Substitutions in a minibinder against a STAS domain-containing protein

The target is a STAS domain-containing protein from Tsukamurella soli, possibly one domain of it: MSSLLTIDISAPTARSGGGRCAAGPTMVSVSGEIDASNVAEIDSRIQSLFARRVNVLIDLTGVTFMGSCGLWAVVGLPQTSRSYGVGCAVVIGDAVDRLLRIVDHHRPAWVFGDLTSAMNALAAEGVWLAS

The starting design is a 94-residue minibinder: PIYDDIYYFKLKDGKTVKITARFDGKRATSAIAELYDKGRLIFRVNMNAPNRVVEYKGLIFTTFYKNVNAEGKTYFVEIDFVNGDVIKRSVREA

Here is the predicted structure of the unmutated complex.
């Protein structure tokens, strides 16, 4: 993998002694260019987080170009997150927005233009009772 | 109907890329990518079928990609089409 893409994962507040923690979502920030050579790594990292039963907020505002492979990754997120019983939200910039608008005039319900809106939407989802 | 189309672009280091793609209507069916350095052919790769074809919300997306080894380097080639129009094309050293 070249330096074309950077993925940064920020865990929520550290757990206190074996108890359950009502932490915010795990943050995944992606910057650079998404293409067929690197989209599988992005999918794998996100799925690993879903398997740990954490909500995920994916920040794509740093993505400067995205191929159609990235489009399929974004549109598939709600089904995948639901299958693990967790919430997911995506924040986009111009490059990703442009590609999404090719297929739909309306932004998908899990896709947001800013972090605050995405955080509010994840907070409004209920507690998942099953995994 | 079946037709061919040709795309040219330059890389940041000045090398030239030529893409020849064949279409059947809105679907890209094959492509050839060539990389040149000051007129000298570095590689030519035939992509005889798309790696992915997705029909989504009435649009046909066709993606080609391949790793190409040439002159001791590996290049990643990727070309994306939607309904016969190119939306992304790249050649980069992997």
């Amino acid at each position: 993998m070249s330096s074309l893409l950077t993925i940064d994962i920020s865990a929520p507040t550290a757990r206190s002694g074996g108890g359950r923690c009502a932490a915010g979502p795990t943050m995944v920030s992606v910057s650079g260019e998404i293409d067929a050579s690197n989209v599988a790594e992005i999918d794998s990292r996100i799925q690993s987080l879903f398997a740990r039963r954490v909500n995920v907020l994916i920040d794509l505002t740093g993505v400067t170009f995205m191929g159609s492979c990235g489009l399929w990754a974004v549109v598939g997120l709600p089904q995948t997150s639901r299958s693990y019983g967790v919430g997911c939200a995506v924040v986009i910039g111009d490059a990703v927005d442009r590609l999404l608008r090719i297929v739909d005039h309306h932004r998908p319900a899990w896709v947001f233009g800013d972090l605050t809106s995405a955080m509010n939407a994840l907070a409004a989802e209920g507690v998942w009772l099953a995994s | 109907p079946i037709y061919d189309d040709i795309y040219y672009f330059k890389l940041k280091d000045g090398k030239t890329v030529k893409i020849t793609a064949r279409f059947d209507g809105k679907r890209a069916t094959s492509a050839i990518a060539e990389l040149y350095d000051k007129g000298r052919l570095i590689f030519r790769v035939n992509m005889n079928a798309p790696n992915r074809v997705v029909e989504y919300k009435g649009l046909i997306f066709t993606t080609f990609y391949k790793n190409v080894n040439a002159e001791g380097k590996t290049y990643f080639v990727e070309i994306d089409f939607v309904n016969g129009d190119v939306i992304k094309r790249s050649v980069r050293e992997a």

The binder lays strands 5 to 8 across a site with two characters. On one side, the target's helices present hydrophobic Leu71, Trp72, Ile102 and Val103. On the other, a more polar target loop carries Glu33, Asp35, Ala36 and Ser37, while the target's Ser68 offers hydrogen bonds to the intervening strands.

All complexes here are computed models, and all outcomes are predictions drawn from them, not measurements. Each step makes one substitution in the template, meaning the best design so far.

1. With Glu78→Phe, predicted engagement of the target wanes sharply. In the template, Glu78 on strand 7 lies against the target's Asp35 and Ala36 and hydrogen-bonds to the Ala36 backbone. Phenylalanine removes the like charge beside Asp35, but it is bulky and cannot make that bond. The variant has no reliable modeled placement, so the cause is uncertain.

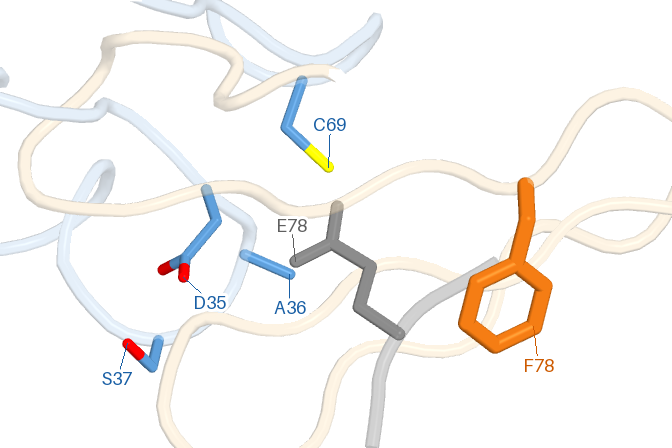
Glu78→Phe overlaid on the template's pose, with the old side chain gray, the new one orange, and target residues Asp35, Ala36, Ser37 and Cys69 blue. Each close-up shows one of several predicted models, with close polar atoms joined by dashes; some don't hold up in repeat predictions, and the text doesn't count them.

2. The change is Phe61→Leu, and the predicted verdict is strongly destabilizing for binding. From strand 6, the phenyl ring reaches the target's Leu71, Trp72 and Val103, whereas leucine meets only Ser68. The binder's Arg52 and Tyr56 also leave Trp72, suggesting a wider loosening that a new hydrogen bond from Tyr56 to the target's Asp104 cannot offset.

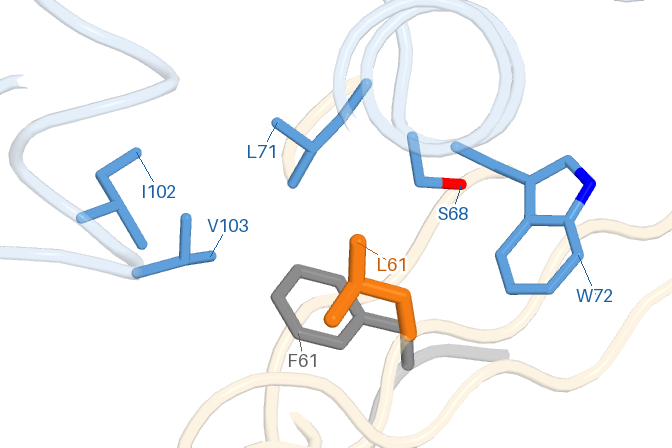
Phe61→Leu with target residues Ser68, Leu71, Trp72 and Val103.

3. For Glu78→Lys, predicted binding deteriorates greatly relative to the template. A positive charge might seem a natural partner for the target's Asp35, yet the model finds no convincing way to seat this variant. Charge pairing alone appears to be a poor guide at this position.

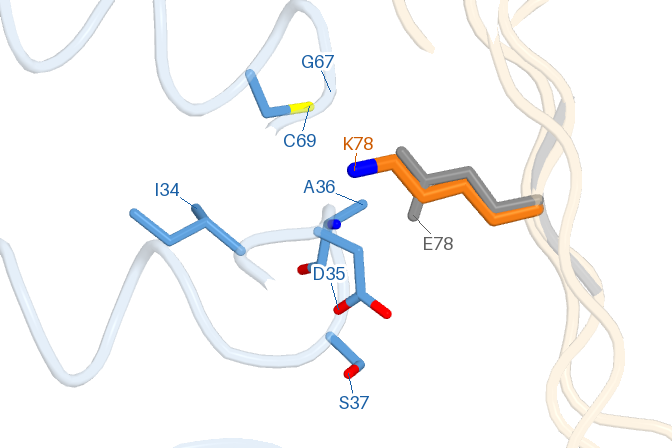
Glu78→Lys overlaid on the template's pose, near target residues Asp35, Ala36 and Ser37.

4. For the binder carrying Leu59→Tyr, predicted association is on par with the template. Leucine on strand 6 touches the target's Ile102 and Val103, while tyrosine keeps only Val103. The ring seems to supply enough nonpolar surface without adding an advantage, and Leu59 stays.

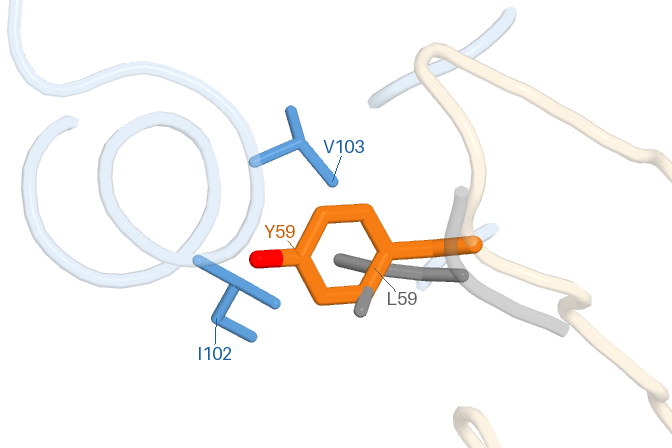
Leu59→Tyr with target residues Ile102 and Val103.

5. With Glu78→Ala installed, the design is expected to be a far inferior binder. Again no dependable complex emerges. Because alanine is small, crowding cannot explain all three replacements. A likelier common cause is the loss of glutamate's fit against the target loop, including its bond to the Ala36 backbone.

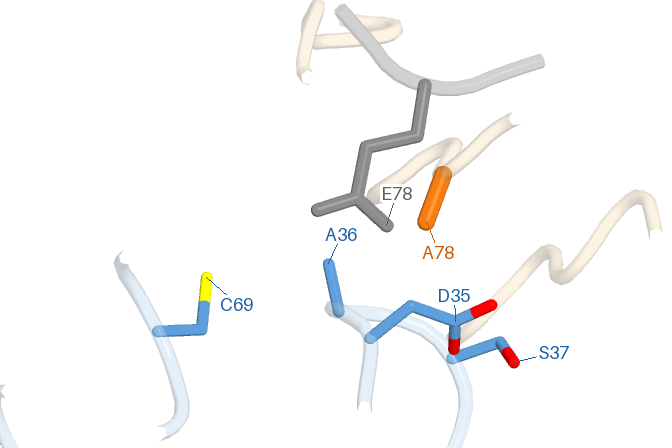
Glu78→Ala overlaid on the template's pose, near target residues Asp35, Ala36 and Ser37.

6. On this prediction, Phe61→Tyr would make binding much weaker. The only addition is a hydroxyl, which may be hard to accommodate where the ring meets the target's Leu71, Trp72 and Val103. The variant's placement is too uncertain to confirm this.

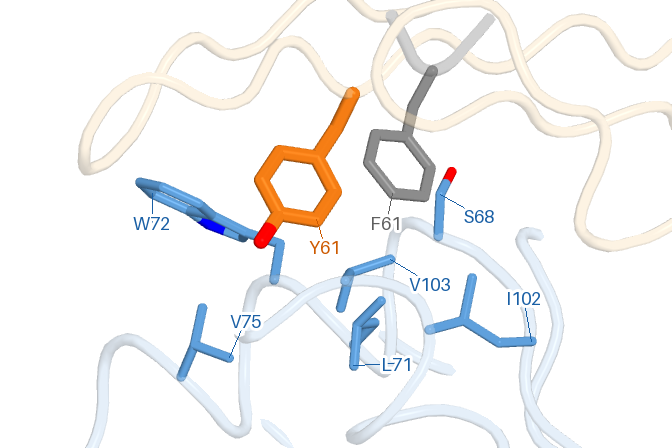
Phe61→Tyr with target residues Leu71, Trp72, Val75 and Val103.

7. With Arg52→Lys, predicted engagement of the target intensifies. Both side chains rest on the target's Trp72 from strand 5, so the local contact does not explain the gain. Elsewhere, the binder's Phe76 picks up the target's Asp35 and its Lys88 picks up Gly67, perhaps reflecting a small shift in seating. This variant becomes the template.

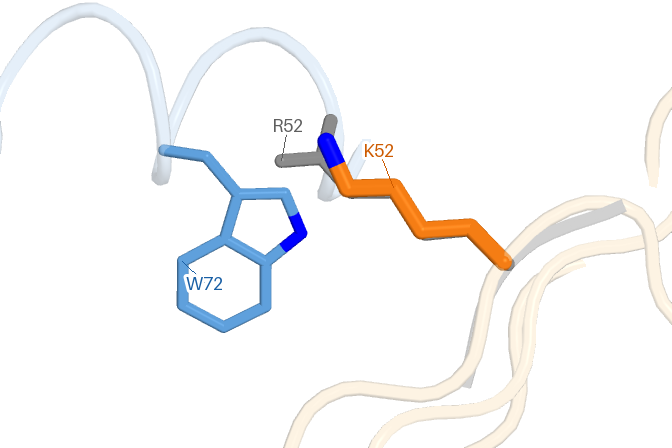
Arg52→Lys with target residue Trp72.

8. The substitution Leu59→Glu is predicted to destabilize binding. Leucine's contacts with the target's Ile102 and Val103 disappear, and glutamate finds no lasting partner. The binder's Phe61 also loses the target's Leu71, and Lys88 loses Gly67. Since tyrosine is tolerated here, the position probably needs nonpolar surface more than one exact shape.

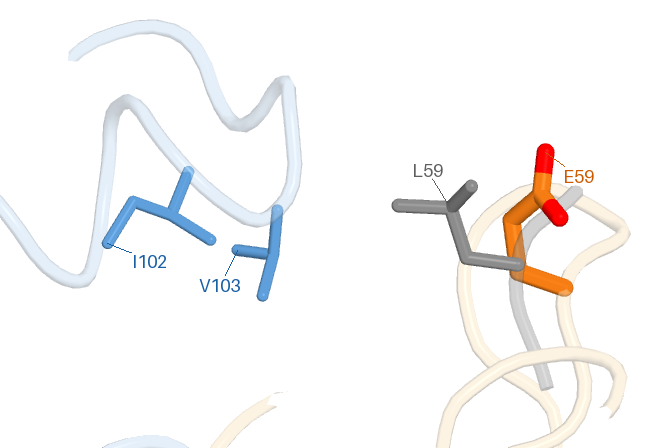
Leu59→Glu with target residues Ile102 and Val103.

9. For Tyr56→Ile, modeled binding deteriorates relative to the template. Tyrosine on strand 5 spans the target's Trp72, Val75 and Val103, but isoleucine reaches only Trp72, and the binder's Glu78 loses its packing against Ala36. Hydrophobic character seems insufficient without the ring's reach.

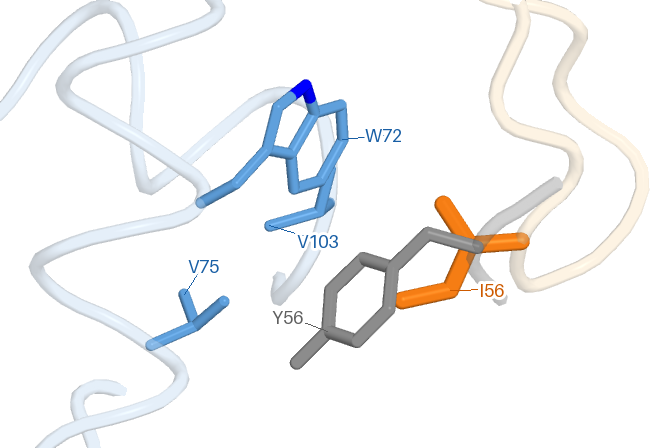
Tyr56→Ile with target residues Trp72, Val75 and Val103.

10. For the binder carrying Ile32→Thr, computed association roughly matches the template's. Neither residue makes a persistent target contact from this position on strand 3, which fits the neutral result. The template keeps Ile32.

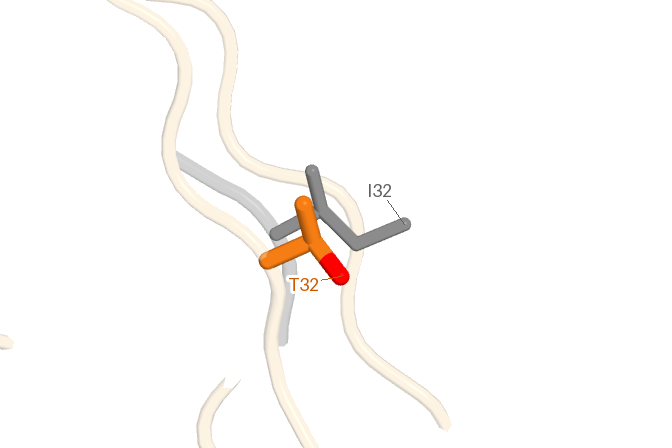
Ile32→Thr, with no target residue near enough to be drawn.

11. With Ser90→Lys installed, the design is expected to be a far superior binder. Serine on strand 8 has no regular partner, whereas lysine forms salt bridges with the target's Glu33 and Asp35 and lies against Phe65. Its length and charge suit this acidic loop, apparently outweighing the packing that the binder's Glu78 loses with Asp35 and Ala36, and Lys88 with Gly67. The template now carries Lys52 and Lys90.

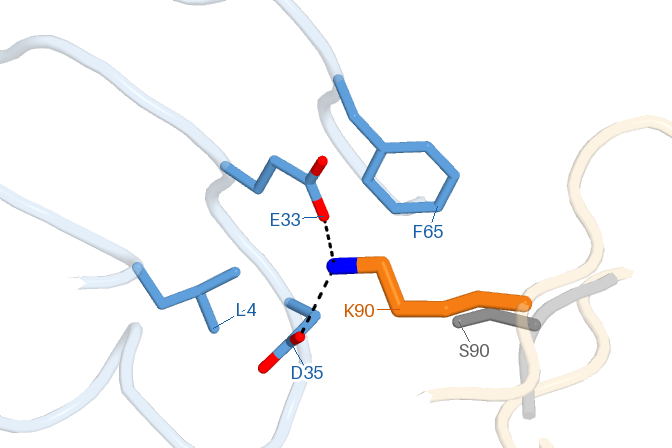
Ser90→Lys with target residues Leu4, Glu33, Asp35 and Phe65.

12. On this prediction, Tyr65→Leu would make binding weaker. Either residue touches the target's Ala36 from strand 6. Elsewhere, the binder's Lys52 loses the target's Trp72 while Glu78 regains Asp35. A broad ring may support the binder's seating better, though the local contact does not show why.

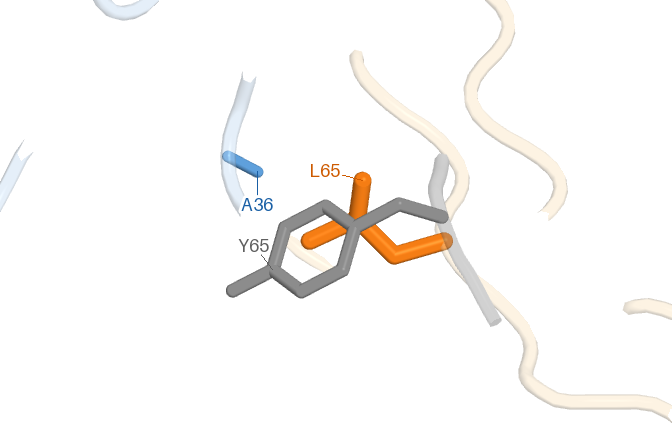
Tyr65→Leu with target residue Ala36.

13. With Phe76→Met, predicted engagement falls steeply. The ring on strand 7 covers the target's Asp35, Ala36 and Ser37, while methionine retains only Asp35. A flat, rigid face probably fits this loop better than a flexible chain does.

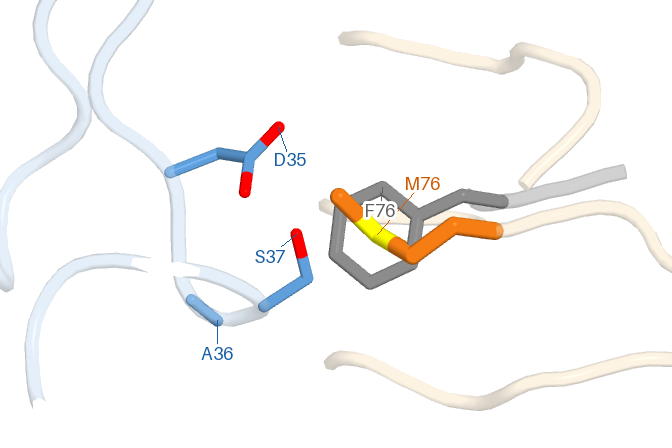
Phe76→Met with target residues Asp35, Ala36 and Ser37.

14. The change is Phe61→Asp, and the predicted verdict is about neutral for binding. Aspartate gives up the target's Leu71, Ile102 and Val103, but still touches Trp72 and hydrogen-bonds to both Trp72 and Ser68. The binder's Thr63 and Asp80 each lose a hydrogen bond to Ser68, while Tyr56 gains one to the target's Asp104 and Lys88 meets Leu99. New polar bonds plausibly compensate for lost packing. Phe61 stays.

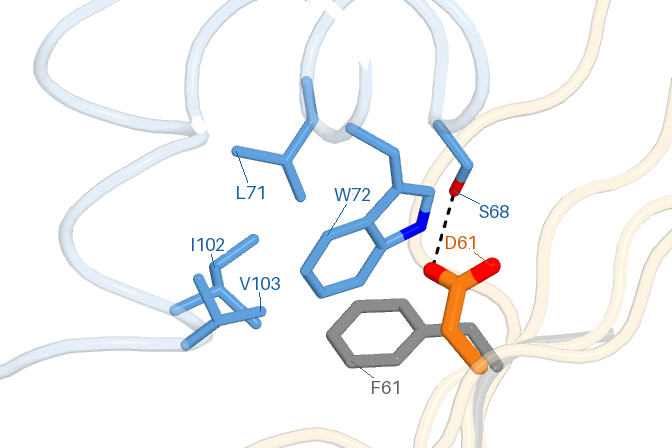
Phe61→Asp with target residues Ser68, Leu71, Trp72 and Val103.

15. For Arg92→Tyr, predicted binding deteriorates relative to the template. On strand 8, both residues touch the target's Leu4 and hydrogen-bond to Ser37, but the salt bridge to Asp35 becomes a hydrogen bond. Added packing elsewhere does not rescue the variant, suggesting that the positive charge matters.

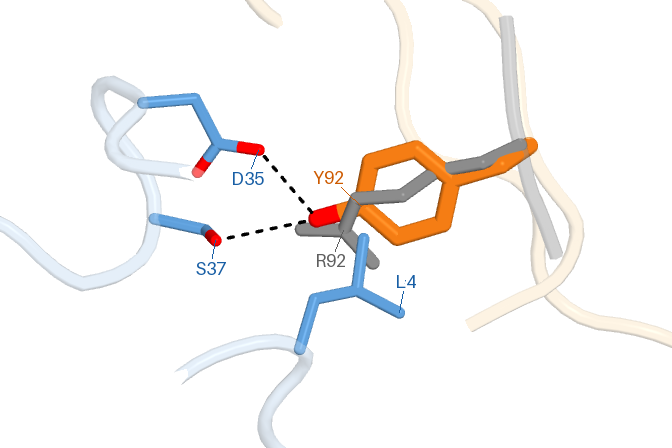
Arg92→Tyr with target residues Leu4, Asp35 and Ser37.

16. For the binder carrying Lys88→Val, modeled association is level with the template. Valine on strand 8 keeps the contact with the target's Phe65 and adds Gly67, and the binder's Val82 meets Ile102. Lys88 has no salt bridge in the template, which may be why its charge is dispensable. The substitution is not carried forward.

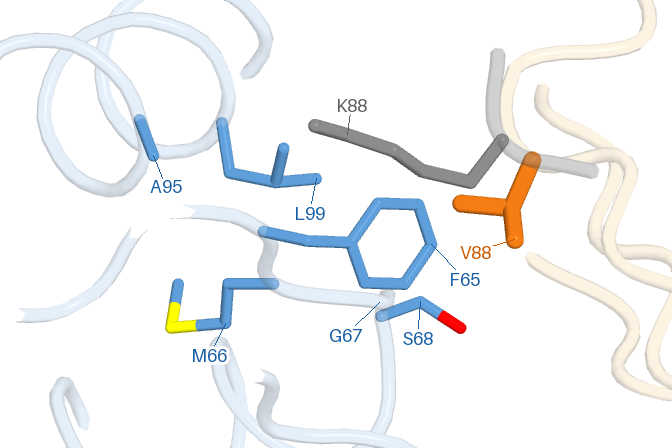
Lys88→Val with target residues Phe65, Met66, Gly67 and Leu99.

17. With Phe61→Met installed, the design is expected to be an inferior binder. Methionine keeps the target's Leu71, Trp72 and Val103 and adds Ser68, but loses Ile102. It seems to offer neither the snug fit of phenylalanine nor the compensating hydrogen bonds of aspartate.

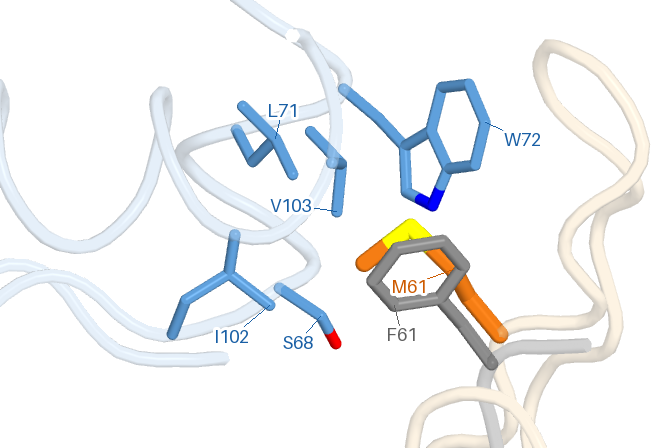
Phe61→Met with target residues Ser68, Leu71, Trp72, Ile102 and Val103.

The best design overall carries Arg52→Lys and Ser90→Lys. Its interface is modeled with confidence, and it is predicted to bind far better than the starting design.

Its sequence is: PIYDDIYYFKLKDGKTVKITARFDGKRATSAIAELYDKGRLIFRVNMNAPNKVVEYKGLIFTTFYKNVNAEGKTYFVEIDFVNGDVIKRKVREA

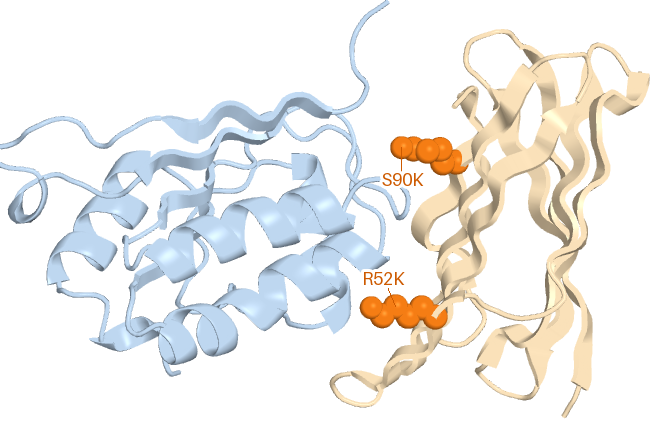
The final complex, with the target pale blue, the binder pale orange, and the substituted Lys52 and Lys90 as orange spheres.

At the target's acidic loop, the predictions favor long, positive side chains at binder positions 90 and 92, with aromatic rings at 65 and 76. They also favor keeping the binder's Glu78, which bonds to the loop's backbone despite the nearby like charge. Phenylalanine, lysine and alanine are all strongly disfavored there. The binder's Thr63 and Asp80 hydrogen-bond to the target's Ser68, though neither is tested by substitution.

Against the target's hydrophobic helices, the predictions favor a binder with lysine over arginine at 52, tyrosine over isoleucine at 56, and leucine or tyrosine over glutamate at 59. Position 61 suits phenylalanine, or aspartate with its different bonding, but not leucine, methionine or tyrosine. Across the site, they favor adding charge where it reaches a partner, and they disfavor trading interface rings for aliphatic side chains.